The target was a YlxR domain-containing protein from Propionibacteriales, possibly just one domain of it, and the binder was a nanobody.

Target sequence: MDSLLGDTRHEDGPVRTCVGCRQRATKRELLRVVARSDSDDQDASWSVEPDPTGSAAGRGAHLHPTDTCLALAERSRAFARALRHDVRGRGVLRLDRLREHLAARTTTN

Starting nanobody: QVQLVESGGGLVQAGGSLRLSCAASGSLSNILAMGWYRQAPGKQRELVAAIVPSGGTVYADSVKGRFTISRDNAKNTVYLQMNSLKPGDTAVYYCNLQRTAGGEVLSYWGQGTQVTVSS

Structure prediction before any mutation:
Amino acid sequence: MDSLLGDTRHEDGPVRTCVGCRQRATKRELLRVVARSDSDDQDASWSVEPDPTGSAAGRGAHLHPTDTCLALAERSRAFARALRHDVRGRGVLRLDRLREHLAARTTTN
Amino acid sequence: QVQLVESGGGLVQAGGSLRLSCAASGSLSNILAMGWYRQAPGKQRELVAAIVPSGGTVYADSVKGRFTISRDNAKNTVYLQMNSLKPGDTAVYYCNLQRTAGGEVLSYWGQGTQVTVSS
Repeated sequence: MDSLLGDTRHEDGPVRTCVGCRQRATKRELLRVVARSDSDDQDASWSVEPDPTGSAAGRGAHLHPTDTCLALAERSRAFARALRHDVRGRGVLRLDRLREHLAARTTTN
Repeated sequence: QVQLVESGGGLVQAGGSLRLSCAASGSLSNILAMGWYRQAPGKQRELVAAIVPSGGTVYADSVKGRFTISRDNAKNTVYLQMNSLKPGDTAVYYCNLQRTAGGEVLSYWGQGTQVTVSS
């Protein structure tokens, strides 16, 4: 009964939670990220990589593309948890490429 | 559009305190975060502290335990209480507001306020 009264106003598309600030937002506002290794070998380092088209395979997480939400996610170790990428003797997920991507989105004034 | 007005900067001796204020006005829907950045001459701008609507905060490692960000939602104002100031805190401090509109994240900056910490 109540579900039909929801008015189906999902014009902005699917909703996800930002792993930094923990607010719900449309996917359009959020940047999807995935974990990637540098190579297939056992010594490969792993990084969180931006997936702006949403097409990358694997489990993703979503983040407002801001350094504040990145800092909040980093402080809470949210990427490893959201991407199910526990430290596996290879160290932590690097954030260098995500930081570079976010820096390219500088300021509106 | 959004306008940010900073106040509270100045000259202070090491060990002293200052309180910065930043009042926001204009199109303030969908605020994502407000905070403070600083830039010393010849250095890159760095995040100092930020606060989000849920009350979550983040601080640069170099200021943890000394600086406190807070907000007054009724006035759309954030404050940065800066205690135990060091000469290395000398910089122009910028207020920043981030909000979303039309599926985009928008970022706005104040003109900056100088903080100078003398030894």

The site combined a loop bearing the target's His64 and Thr66, a helical stretch from Asp67 to Arg75, and a neighbouring patch between Cys21 and Glu29. Numbering runs sequentially along each chain, without an antibody scheme. All structures and binding outcomes were computed, and none was tested experimentally. Every mutation was in the nanobody, and each mutant was compared with the parent, the best design up to then.

## Mutant 1: position 98

Tyrosine went in place of Gln98, a CDR3 residue resting against the target's Thr66. Predicted binding was improved, and this became the parent. Tyrosine kept that contact and added a hydrogen bond to the target's Asp67, suggesting that a ring with a polar tip suited this spot.

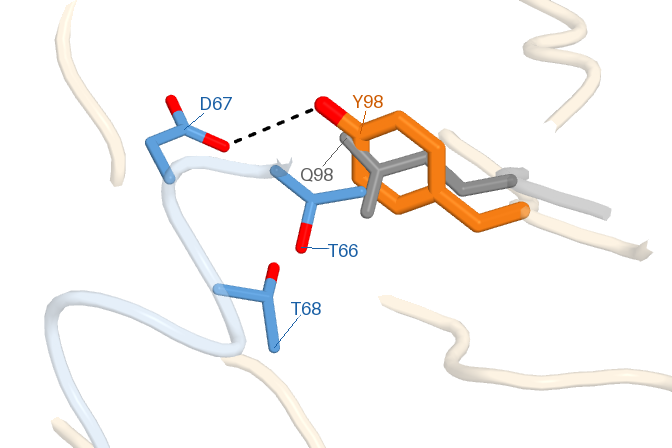
Tyr98 (new, orange) and Gln98 (old, gray) beside target Thr66, Asp67 and Thr68 (blue). The close-ups each come from a single predicted structure, whose polar contacts are dashed; the text counts only contacts that most of the models share.

## Mutant 2: position 107

Valine replaced CDR3's Ser107, which lay against the target's Thr107. Predicted binding was unchanged, so the parent stayed. Valine met the target's Asn109 instead, apparently an even trade.

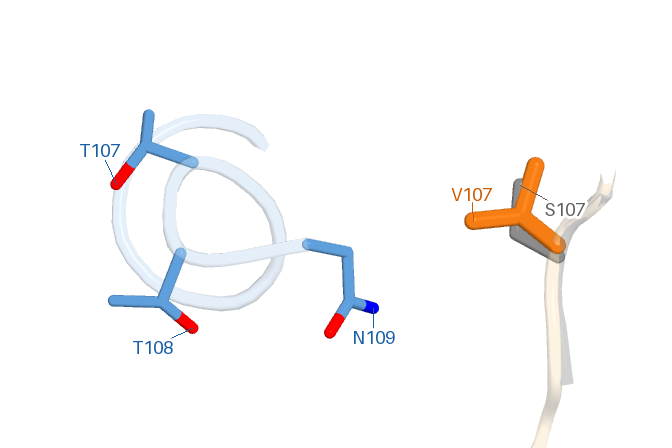
Valine in place of Ser107, with target Thr107, Thr108 and Asn109.

## Mutant 3: position 103

Asparagine took the place of Gly103, which grazed the target's Arg28 and Glu29 from CDR3. The mutant was a poorer predicted binder. Asparagine did lean on Arg28, but the loop may have needed glycine's small size or backbone freedom.

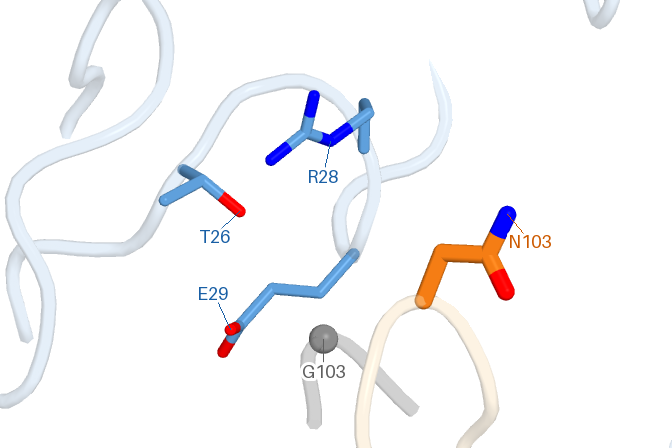
Asparagine in place of Gly103, with target Thr26, Arg28 and Glu29.

## Mutant 4: position 58

Methionine went in place of CDR2's Val58, seated on the target's Ala71 and Leu72. Predicted binding was sharply reduced. Methionine shifted to Leu72 and Arg75. Despite new contacts, including a salt bridge from the nanobody's Asp61 to Arg75, its Ala50 left the target's Thr68 and its Thr57 lost a backbone hydrogen bond to Arg75. The long side chain probably unseated CDR2 from the helix.

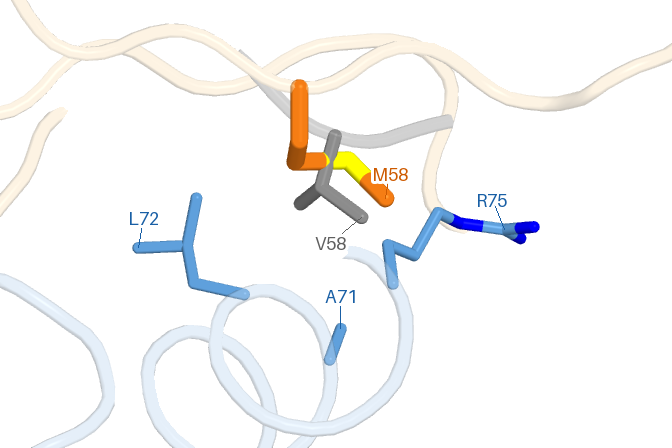
Methionine in place of Val58, with target Ala71, Leu72 and Arg75.

## Mutant 5: positions 53, 56 and 107

Asparagine replaced Pro53, threonine Gly56, and valine Ser107. Pro53 had skimmed the target's Gln23, Gly56 had no lasting contact, and Ser107 met the target's Thr107. This was a better predicted binder, and all three mutations were carried forward.

Asn53 and Val107 kept the old contacts, while Thr56 brushed the target's Leu72. The nanobody's Tyr98 now hydrogen-bonded to the backbone of the target's Asp67, and its Thr100 to Glu29, though its Tyr37 lost a bond to Asp67. Valine alone had made no difference, but no single mutation could be credited.

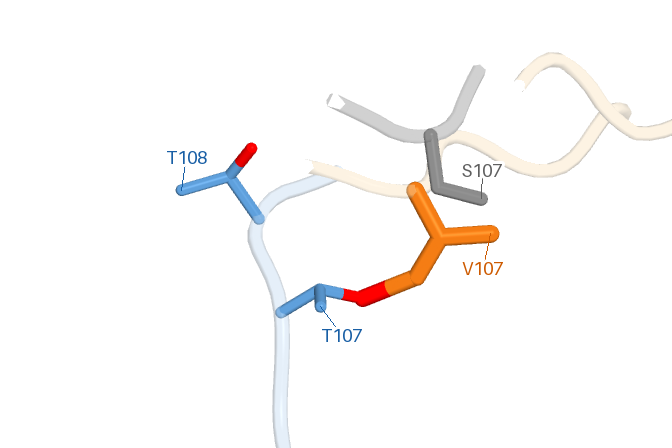
Valine in place of Ser107, with target Thr107 and Thr108.

## Mutant 6: positions 32, 53 and 103

Serine replaced CDR1's Leu32, which rested on the target's His64, and tyrosines replaced Asn53 and Gly103, lightly touching Gln23 and the Arg28–Glu29 pair respectively. The combination was predicted to be very harmful. Tyr103 lay against Arg28 and hydrogen-bonded to it, but Ser32 and Tyr53 made no stable contact. Uncovering His64 and losing the glycine were both plausible costs.

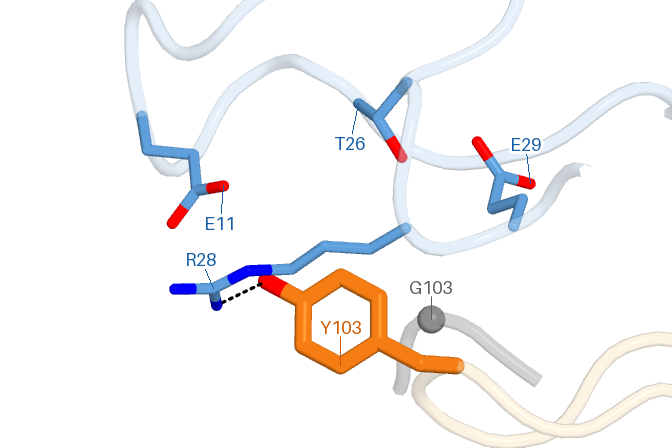
Tyrosine in place of Gly103, with target Glu11, Thr26, Arg28 and Glu29.

## Mutant 7: positions 34, 53 and 107

Arginine replaced Met34, which had no regular target contact, while proline returned for Asn53, near the target's Gln23, and serine for Val107, against its Thr107. Predicted binding held level, and the parent was kept. Pro53 still skimmed Gln23, but Arg34 and Ser107 engaged nothing. The hydrogen bonds that the nanobody's Tyr98 and Thr100 had gained disappeared, so neither seemed essential.

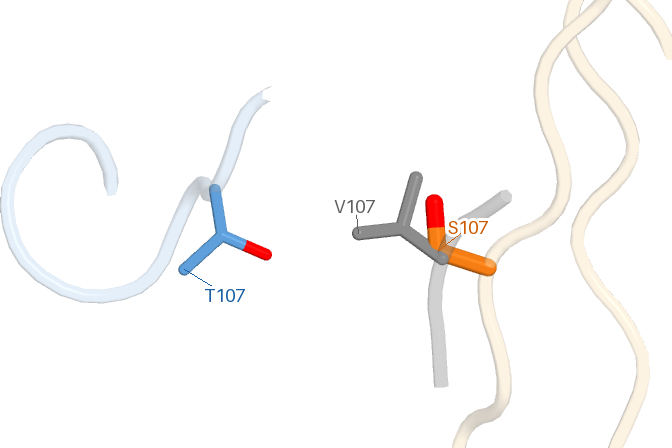
Serine in place of Val107, with target Thr107.

## Mutant 8: position 102

Arginine went in place of CDR3's Gly102, just in reach of the target's Arg28. The mutation was predicted to be harmless but was not kept. Arginine found no consistent partner and probably faced solvent.

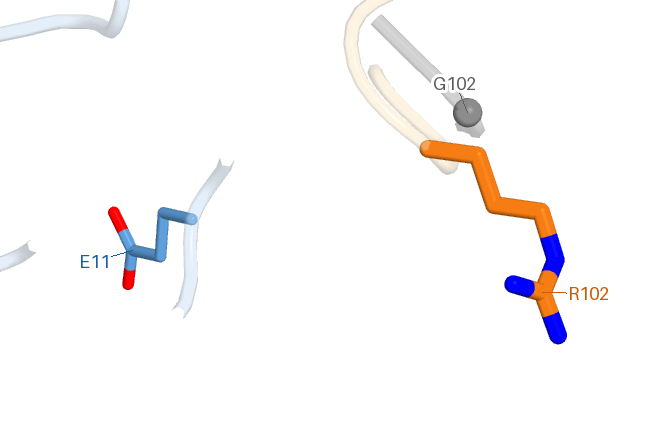
Arginine in place of Gly102, with target Glu11.

## Mutant 9: positions 98, 102 and 103

Phenylalanine replaced Tyr98, which engaged the target's Thr66 and Asp67 backbone, while alanine replaced Gly102 and valine Gly103, both near Arg28. Predicted binding was reduced. Phe98 met the target's Thr66 and Thr106 but had no hydroxyl for Asp67; Ala102 grazed Glu29 and Val103 leaned on Arg28. Either the missing hydroxyl or a stiffer loop could have been responsible.

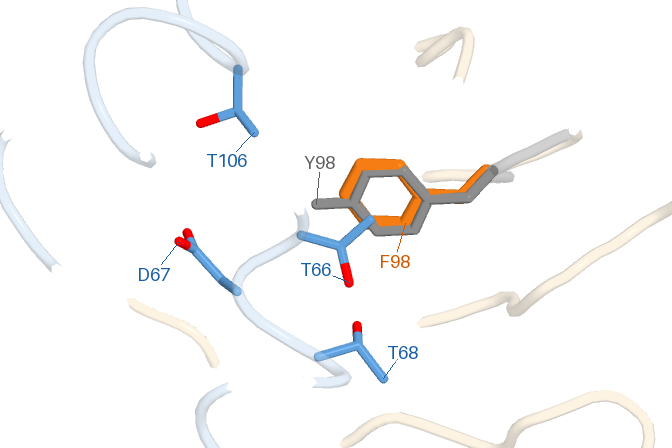
Phenylalanine in place of Tyr98, with target Thr66, Asp67, Thr68 and Thr106.

## Mutant 10: positions 32, 59 and 103

Aspartate replaced Leu32, tryptophan Tyr59, and leucine Gly103. The old residues had covered the target's His64, brushed Arg75, and skimmed Arg28 and Glu29, respectively. A poorer predicted binder resulted.

Trp59 lay along Arg75 with a backbone hydrogen bond, but Asp32 only grazed His64 and Thr66, and Leu103 reached the target's Leu30, Leu31 and Arg105. The nanobody's Tyr37 and Tyr98 lost contacts with Asp67, suggesting a less favorable seating.

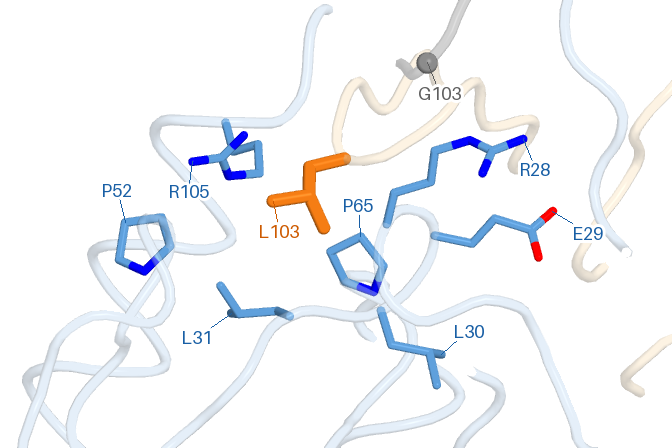
Leucine in place of Gly103, with the old binder laid onto the new pose, near target Arg28, Glu29, Leu30, Leu31 and Arg105.

## Mutant 11: position 58

Isoleucine took the place of Val58, over the target's Ala71 and Leu72. Predicted binding was unchanged, and valine stayed. Isoleucine held both contacts and added Arg75, although the nanobody's Val52 left the target's Cys21. Unlike methionine, it branches at the beta carbon as valine does, which probably preserved the fit.

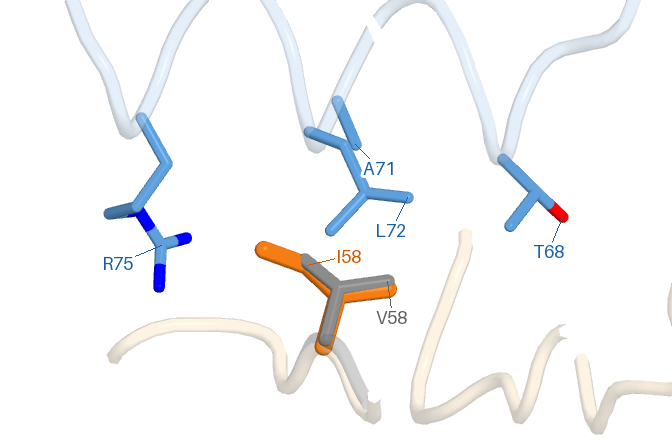
Isoleucine in place of Val58, with target Thr68, Ala71, Leu72 and Arg75.

## Mutant 12: position 53

Leucine replaced Asn53, at the fringe of the target's Gln23. This was predicted to be harmless, and the parent stood. Leucine touched Gln23 just as lightly, and the nanobody's Tyr98 again lost its bond to the Asp67 backbone without evident cost.

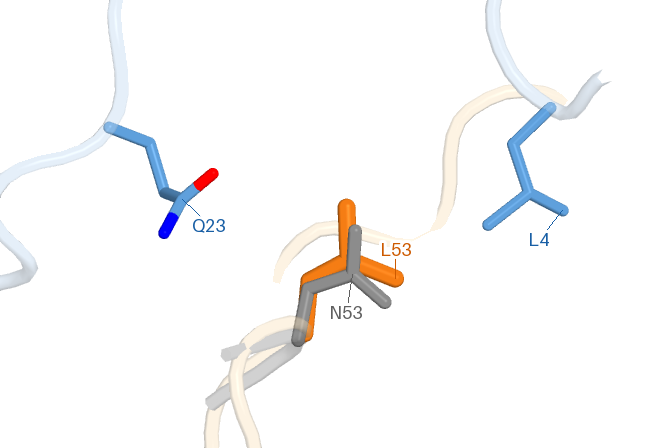
Leucine in place of Asn53, with target Leu4 and Gln23.

## Mutant 13: positions 32, 58 and 98

Tyrosine replaced Leu32, glutamine Val58, and threonine Tyr98, altering the contacts with the target's His64, Ala71–Leu72 and Thr66–Asp67 respectively. The mutant was a far poorer predicted binder. Its placement on the target was too uncertain to read contacts from; disturbing all three CDRs together may have left too little to anchor it.

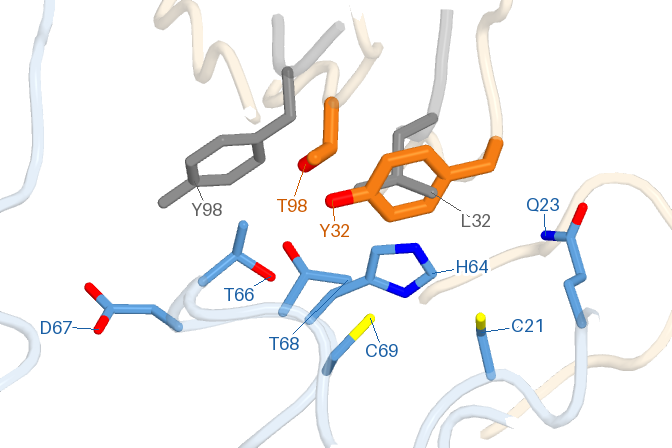
Tyrosine in place of Leu32 and threonine in place of Tyr98, with target residues including His64, Thr66 and Asp67.

## Mutant 14: positions 98, 105 and 106

Isoleucine replaced Tyr98, serine Val105, and threonine Leu106. Tyr98 had engaged the target's Thr66 and Asp67, Val105 its Pro65, and Leu106 nothing consistently. Predicted binding was greatly reduced. Ile98 kept only Thr66, Ser105 hovered by His64 to Thr66, and Thr106 brushed the target's Thr108. The nanobody's Ala33 and Thr100 left Thr68 and Glu29, as though smaller side chains had loosened the whole grip.

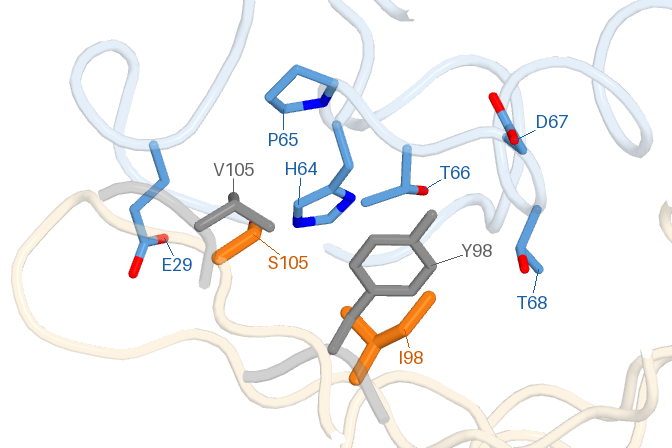
Isoleucine in place of Tyr98 and serine in place of Val105, with target Glu29 and His64 to Thr68.

## Mutant 15: position 108

Asparagine went in place of CDR3's Tyr108, which lay against the target's terminal Asn109. Predicted binding was unaffected, and tyrosine was retained. The contact vanished, so it was probably worth little, though new hydrogen bonds from the nanobody's Tyr37 and Tyr98 to the target's Asp67 may have compensated.

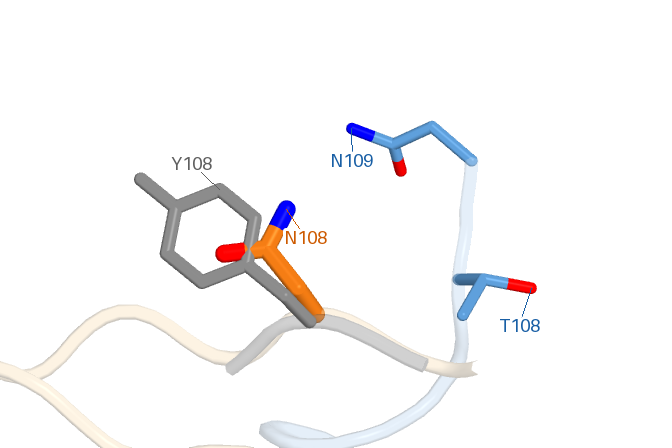
Asparagine in place of Tyr108, with target Thr108 and Asn109.

## Mutant 16: position 54

Threonine replaced CDR2's Ser54, which just reached the target's Gln23. The mutation was predicted to be helpful and joined the parent. Thr54 settled against Gln23 and neighbouring Asn53 gained a hydrogen bond to it, while Thr100 lost its bond to the target's Glu29. The extra methyl group likely filled a small gap and steadied the loop.

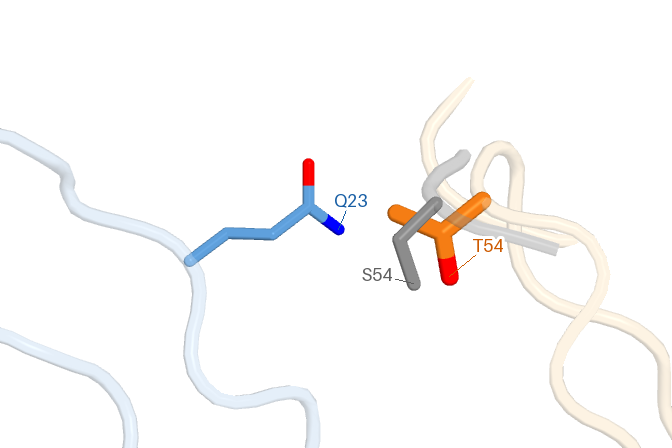
Threonine in place of Ser54, with target Gln23.

## Mutant 17: position 56

Valine took the place of Thr56, which lightly touched the target's Leu72 and Arg75. Predicted binding was unchanged, so threonine remained. The similarly shaped valine still brushed Leu72, suggesting that the hydroxyl mattered little.

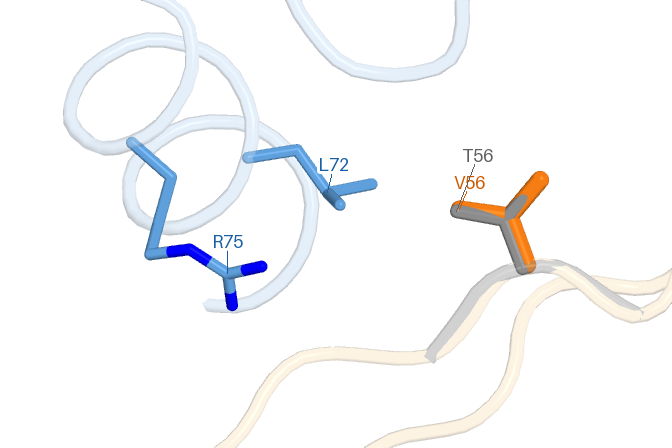
Valine in place of Thr56, with target Leu72 and Arg75.

## Mutant 18: positions 98, 103 and 107

Lysine replaced Tyr98, alanine Gly103, and phenylalanine Val107. These had respectively engaged the target's Thr66 and Asp67, skimmed Arg28 and Glu29, and grazed Asn109. This was a much poorer predicted binder.

Lys98 formed a salt bridge with Asp67 and a hydrogen bond to Thr68, Ala103 met Arg28, and Phe107 spread over the target's Thr66, Thr106 and Asn109. However, the nanobody's Ala33, Asn53 and Thr100 lost their holds on Thr68, Gln23 and Glu29, so the local gains perhaps came at the expense of the overall fit.

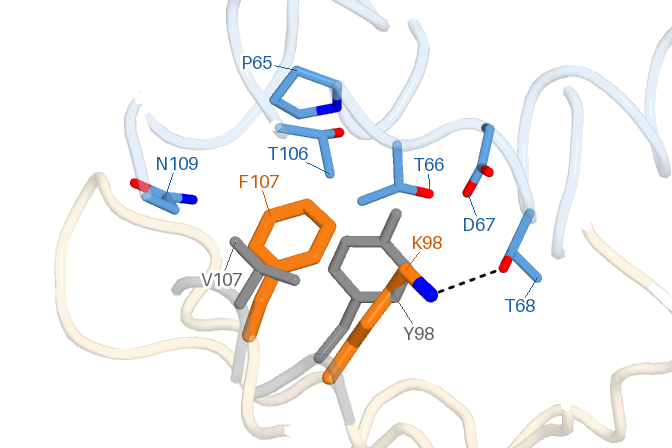
Lysine in place of Tyr98 and phenylalanine in place of Val107, with target Pro65 to Thr68, Thr106 and Asn109.

## The resulting design

Mutant 16 was the best overall, a far better predicted binder than the start, with a confidently modelled interface. It carried Asn53, Thr54, Thr56, Tyr98 and Val107.

Final nanobody: QVQLVESGGGLVQAGGSLRLSCAASGSLSNILAMGWYRQAPGKQRELVAAIVNTGTTVYADSVKGRFTISRDNAKNTVYLQMNSLKPGDTAVYYCNLYRTAGGEVLVYWGQGTQVTVSS

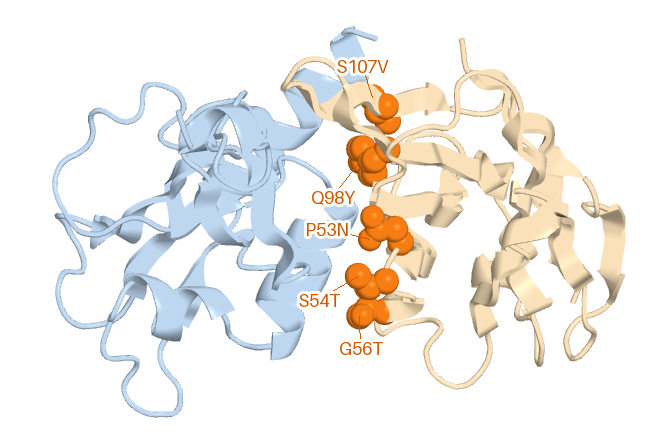
The final complex, target pale blue and nanobody pale orange, with side chains that differ from the start as orange spheres.

## What the target wants

The predictions favored tyrosine at nanobody position 98, against the target's Thr66 and Asp67; valine or isoleucine at 58, over Ala71 and Leu72; and threonine at 54, beside Asn53, to engage Gln23. Around these, the nanobody's Leu32 and Val105 gave hydrophobic cover to His64 and Pro65, its small Ala33 and Ala50 met Thr68, and its Tyr37, Val52, Thr57 and Thr100 held Asp67, Cys21, Arg75 and Glu29. Positions 56, 102, 107 and 108 tolerated some change.

The predictions disfavored methionine at 58 and asparagine at 103. Every other mutant that replaced Gly103, Leu32, Tyr98 or Val105 was also a poorer predicted binder, although those mutations came only in combinations. Keeping the whole interface seated appeared to matter more than adding any one hydrogen bond or salt bridge.